# Mutating a minibinder against chitooligosaccharide deacetylase

The target is chitooligosaccharide deacetylase from Alphaproteobacteria.

Target sequence: MTRAVGIIFHGIGTPKRDVEADEVPYWLSIEKFQAALDQITNGSSGIEYVVTFDDGNSSDYEIALPELIARGLHASFFVLSGRIGVPGFLDATQIRALRDAGMTIGSHGVSHRAWSELDGEELWEELSESREVLEEICGQPVTEAGIPFGKYTARVLRQLRHAGYTAAYTSDTGSMDREAFLRPRTSLTCDMSIESLMSVLSGPPRTIRRQIGMARRRWLP

Starting binder: SMTPEEKFARMEEIFAAAQDGSSSPEDSELFERAMNLGDDEAFSAFAARNPELRRLLDDYDDDDDQ

The predicted pose of the binder on its target:
Amino acid sequence: MTRAVGIIFHGIGTPKRDVEADEVPYWLSIEKFQAALDQITNGSSGIEYVVTFDDGNSSDYEIALPELIARGLHASFFVLSGRIGVPGFLDATQIRALRDAGMTIGSHGVSHRAWSELDGEELWEELSESREVLEEICGQPVTEAGIPFGKYTARVLRQLRHAGYTAAYTSDTGSMDREAFLRPRTSLTCDMSIESLMSVLSGPPRTIRRQIGMARRRWLP
Amino acid sequence: SMTPEEKFARMEEIFAAAQDGSSSPEDSELFERAMNLGDDEAFSAFAARNPELRRLLDDYDDDDDQ
Repeated sequence: MTRAVGIIFHGIGTPKRDVEADEVPYWLSIEKFQAALDQITNGSSGIEYVVTFDDGNSSDYEIALPELIARGLHASFFVLSGRIGVPGFLDATQIRALRDAGMTIGSHGVSHRAWSELDGEELWEELSESREVLEEICGQPVTEAGIPFGKYTARVLRQLRHAGYTAAYTSDTGSMDREAFLRPRTSLTCDMSIESLMSVLSGPPRTIRRQIGMARRRWLP
Repeated sequence: SMTPEEKFARMEEIFAAAQDGSSSPEDSELFERAMNLGDDEAFSAFAARNPELRRLLDDYDDDDDQ
């Protein structure tokens, strides 16, 4: 078992599109993003990080990729297949550039729906269609998924495995085993102080409340 | 009837005993596969072996998180 701390970034800098009110907290300044990457690069001995990006914002290519390359960091990018080429989101050329730079491309579904709320046909479409579109663009298997909103049930996890995914990234905070199917992550937000950001990056143990929450999500059909 | 704090403490005891192996080696193996490896069958088996946990999970109220 290899312990790691999973981090979720969303948007960086000034959005090149309208953002929903509930997205605003997840858009980091460039300066805060750079500070987070510096801590990830120079972090405590024995802590490994898994860096991920949700939504497929164009800042993934325009800002994050150069910063990752400069630090020798790898990341996974969970892309919404229904937003590819929409202004402010990644286009197919940019997705291929991320792949060519050694980054992992994963699915965030088609249209950012809460998977726990979908019926089986709607859920299957989000999982299988998004995978097919991304595989066509990348020319290689897409086996990782980031769960929108962190909203999953036992059925969602079963359908992810059935669709051929080998890893599901959640928002349950705490540490992960990098070799497990279920991979908890923590979102960074624009209103975090530097102290709060460093606390997340120190890898605090998942609280018992979070363990109970994870059990509840997996208890639900 | 249990208070929210008592429900939480009881679930904590069940999880801790499974994690450290004090409840049984079988529960510890199922807990690891269920909680760290995402194994759906292991989670179902763990819950089946822990009827008190099932009742506590059924009775859990989102308001108890306050």

Nothing here is measured in a lab: every structure is predicted, and every outcome is judged by computation.

## Round 1: F15S

What happens when F15, in the binder's first helix, becomes serine?

The variant scores below the starting design, which remains the incumbent. F15 rests against the target's Q211, I212 and A215, whereas the serine variant cannot be placed reliably. A small polar side chain probably cannot cover this largely nonpolar patch of helix.

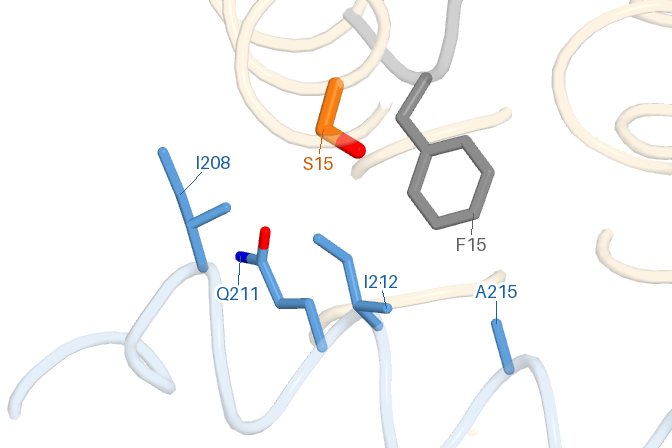
F15S beside target I208, Q211, I212 and A215, with the old side chain gray, the new one orange and target residues blue. Each close-up shows one of several predicted models, with close polar atoms joined by dashes; the discussion ignores those that don't recur across predictions.

## Round 2: E12M

How does methionine fare in place of the binder's E12, in the same helix?

It ranks far lower. E12 lies against target I208, so a hydrophobic replacement might seem suitable, yet no dependable binding arrangement emerges. Glutamate's charge may suit this arginine-rich region, although its contact with I208 does not explain the drop.

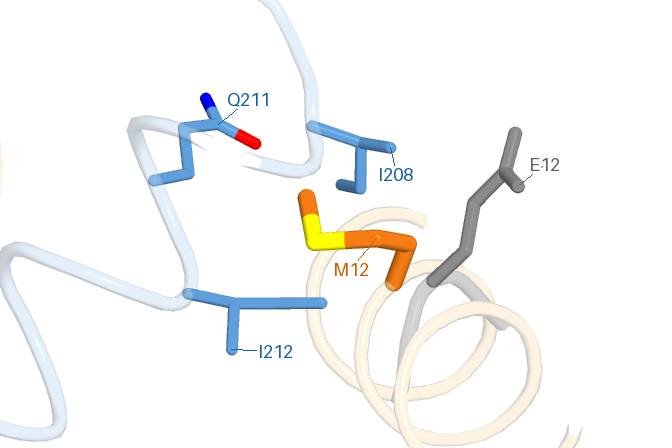
E12M laid onto the earlier design's pose, near target I208, Q211 and I212.

## Round 3: L37R

What follows from putting arginine at L37, in the binder's second helix?

This design scores far above the start and becomes the incumbent. Leucine only grazes target D177, A180 and L182, while arginine lies against target M1. Elsewhere, binder M35 gains contact with target M214, binder D39 loses a backbone hydrogen bond to target R218, and binder D62 loses its salt bridge to target R216. The benefit may come from this wider resettling.

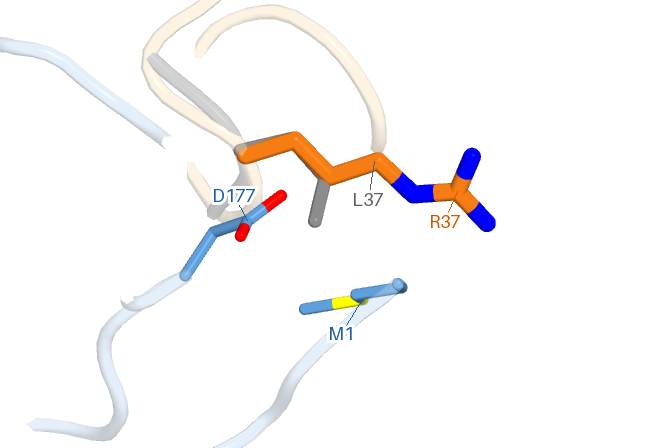
L37R with target M1 and D177, the old binder laid onto the new pose.

## Round 4: Q19K and M35Q

Where does the binder rank with Q19K in its first helix and M35Q in its second?

Far lower than the incumbent, and its position on the target becomes uncertain. Binder Q19 only skims target R206, I208 and Q211, but M35 nestles against target Q211, M214 and A215 and makes a backbone hydrogen bond to R206. Making methionine polar could spoil that fit, and lysine could be repelled by nearby arginines. This round cannot separate the two.

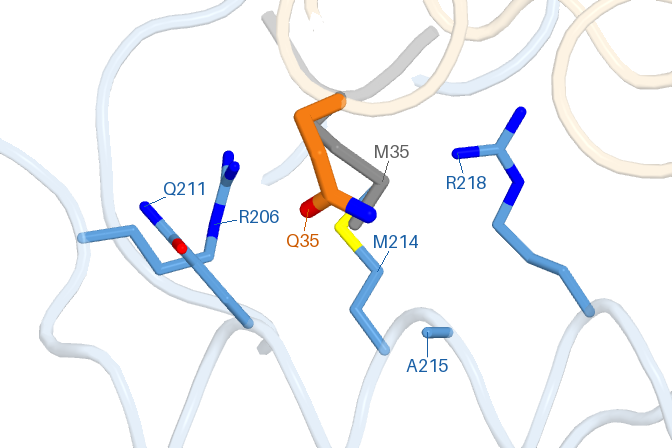
M35Q among target R206, Q211, M214, A215 and R218.

## Round 5: Q19N

What if the binder's Q19 alone is shortened to asparagine?

The result scores below the incumbent. N19 forms a hydrogen bond to target Q211, and binder D39 regains its backbone bond to target R218. However, binder M35 loses contact with target M214 and A215, and that nonpolar packing may be worth more than the added bonds.

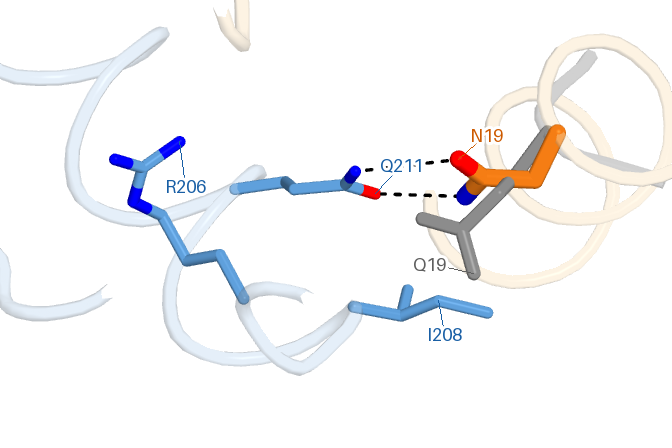
Q19N next to target R206, I208 and Q211.

## Round 6: R37Q

How does glutamine compare with the arginine now at binder position 37?

Glutamine ranks far lower, so R37 stays. Contact with target M1 gives way to a faint brush with target D177 and A180, even as binder L57 and Y60 gain backbone hydrogen bonds to target R216. Since arginine outranks both leucine and glutamine, its reach or positive charge probably matters more than simple polarity.

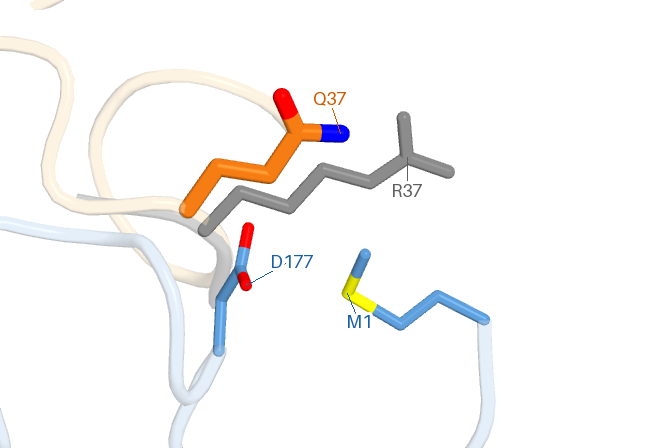
R37Q near target M1 and D177.

## Round 7: M11F

What does phenylalanine do in place of M11, in the binder's first helix?

It puts the design far below the incumbent. Either side chain touches target I212, but binder E12 loses contact with I212 and binder F31 with target Q211. New contacts, including binder Y60 against I212, do not compensate. The rigid ring may displace neighbours that flexible methionine accommodates.

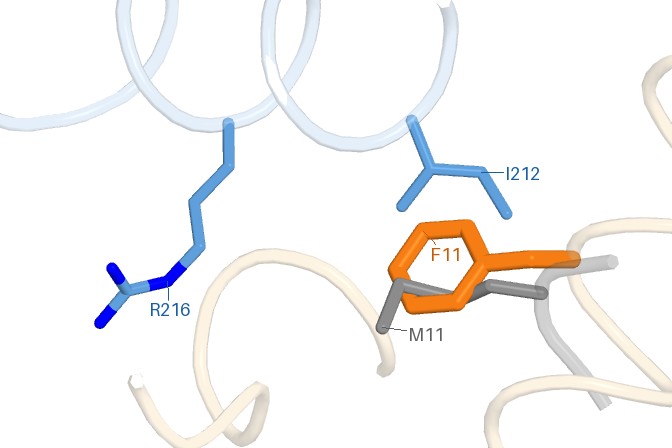
M11F beside target I212 and R216.

## Round 8: A34G and D62P

What comes of pairing A34G in the binder's second helix with D62P in its tail?

The pair ranks higher, and both mutations join R37 in the incumbent. Position 34 keeps its backbone hydrogen bond to target R218. D62 has no stable partner by now, whereas proline rests on target R216 and makes a backbone hydrogen bond to R217, perhaps by stiffening the tail. Binder Q19 and N36 also gain hydrogen bonds to target Q211 and R206, respectively. This round alone cannot apportion the credit.

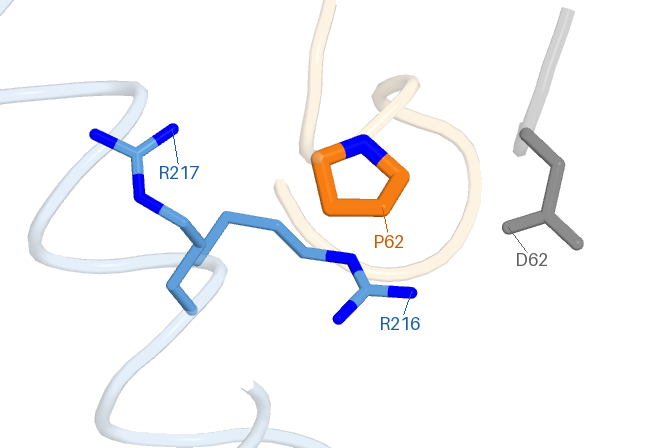
D62P with target R216 and R217, the old binder laid onto the new pose.

## Round 9: D65W and Q66L

How does the binder respond to tryptophan and leucine at the tip of its tail?

It scores far below the incumbent. Binder D65 lies along target R209 and R210, with a backbone hydrogen bond to R210 and a salt bridge to R217; tryptophan finds no lasting contact. Binder Q66 hydrogen-bonds to the backbone of target G150, while leucine merely brushes target R209. Removing an acid from among arginines is a plausible cause, though neither mutation is tested alone.

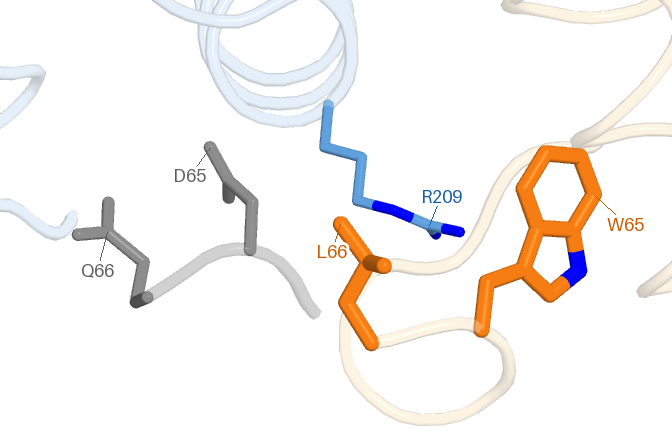
D65W and Q66L with target R209, the old binder laid onto the new pose.

## Round 10: P62W

What is the effect of tryptophan at the binder's P62?

The design ranks lower, and proline is kept. Tryptophan reaches target I212 as well as R216, and the backbone hydrogen bond shifts from target R217 to R216. Meanwhile, binder Q19 loses its contacts with target I208 and Q211. Proline outranks tryptophan here, suggesting that backbone shape counts for more than side-chain area.

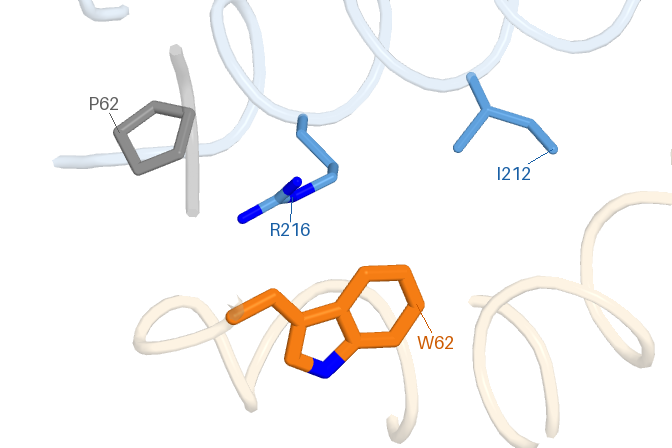
P62W with target I212 and R216, the old binder laid onto the new pose.

## Round 11: A47M

What happens when A47, in the binder's third helix, grows into methionine?

The variant scores above the incumbent and replaces it. Both residues touch target W219, but the longer, flexible methionine plausibly covers its indole ring more fully. The gain comes despite lost contacts, including binder L53 with W219 and binder N36 with target R206.

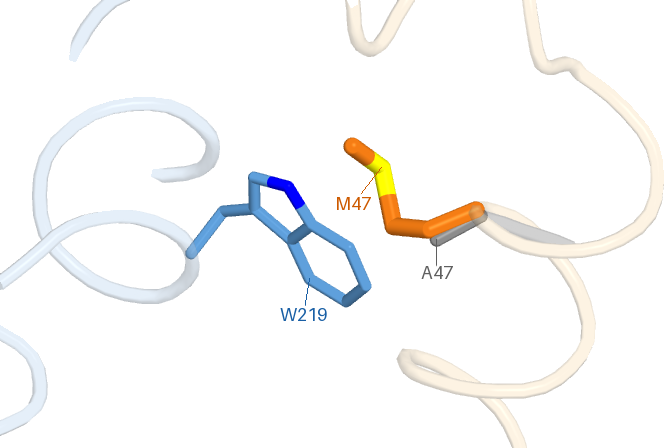
A47M beside target W219.

## Round 12: E26L

Where does leucine at E26, in the binder's second helix, leave the design?

About level with the incumbent, so the mutation is not adopted. Neither side chain makes sustained contact with the target, which probably explains why removing a charge matters so little.

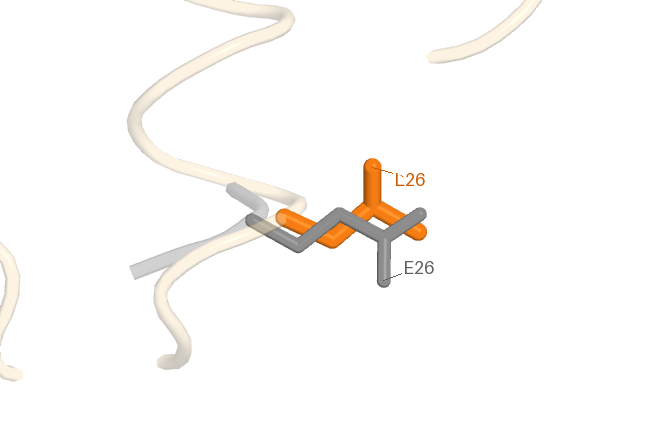
E26L, with no target residue close enough to draw.

## Round 13: M47W

How does tryptophan compare with methionine at binder position 47?

It ranks lower, leaving M47 in place. The ring touches target A215 as well as W219, but in the binder's tail D63 loses contact with target K151 and D64 loses its salt bridge to target R209. Methionine may fill a space that alanine leaves open and tryptophan crowds.

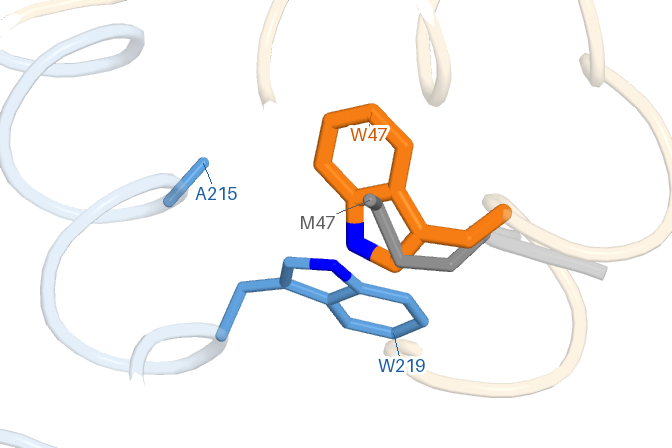
M47W next to target A215 and W219.

## Round 14: G34A

What if the binder's G34 returns to alanine?

The two designs score about the same, and the incumbent keeps glycine. The hydrogen bond to target R218 persists, as it uses the binder's backbone. This suggests that D62P supplies the gain in round 8, although the comparison now includes M47.

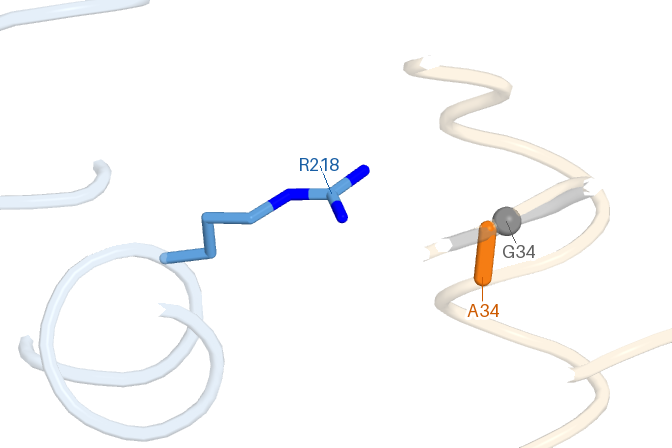
G34A beside target R218.

## Round 15: M11I and Y60R

What results from M11I in the binder's first helix together with Y60R in its tail?

The combination ranks far lower. Isoleucine still touches target I212. Y60 lies against target I212 and R216, with a backbone hydrogen bond to R216, but arginine holds none of these contacts, and binder P62 loses its hold on target R216 and R217. Binder R37 also ends up near the like-charged target R3. Repulsion between R60 and the target's arginines may dislodge the tail, but M11I could contribute too.

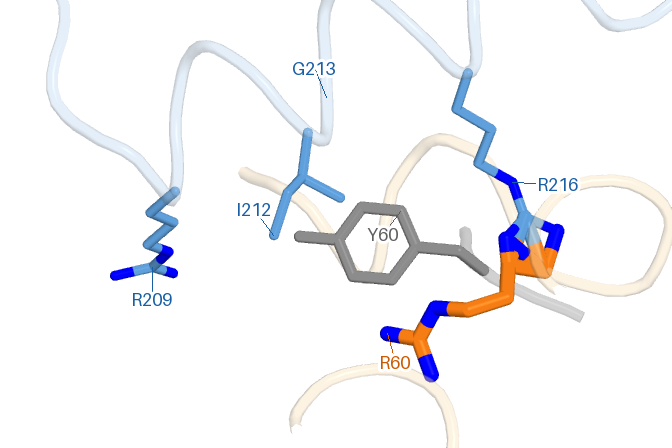
Y60R near target R209, I212, G213 and R216.

## The resulting design

The best design carries A34G, L37R, A47M and D62P. It ranks far higher than the start, and its interface is predicted with confidence.

Final binder: SMTPEEKFARMEEIFAAAQDGSSSPEDSELFERGMNRGDDEAFSAFMARNPELRRLLDDYDPDDDQ

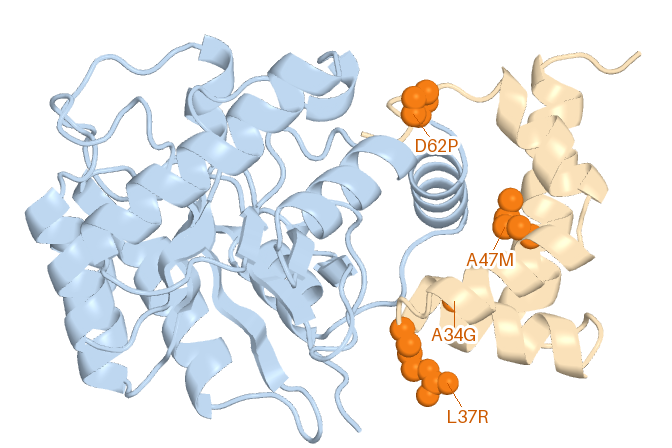
The whole final complex, with the target pale blue, the binder pale orange and side chains that differ from the start as orange spheres.

## What this target wants from a binder

The predictions favor nonpolar cover along the target helix from I208 to W219. Binder F8, M11, F15 and Y60 gather around target I212, binder M35 lies over Q211, M214 and A215, and binder F43 and M47 meet W219. Among the residues tried, the binder does best with phenylalanine at 15, flexible methionine at 11 and 47, glutamate at 12 and arginine at 37, although R37 is not among the final interface contacts.

Around this core, the models favor acids facing target arginines: binder D40 with R161 and R218, D64 with R209, and D65 with R217. Proline at 62 appears to seat the tail, while binder positions 26 and 34 tolerate the swaps tried.

The predictions argue against serine at binder position 15, phenylalanine at 11 and tryptophan at 47 or 62. Less certainly, because the evidence comes from paired mutations, they also disfavor a polar residue at 35, positive charge at 19 or 60, and a hydrophobic tip on the tail.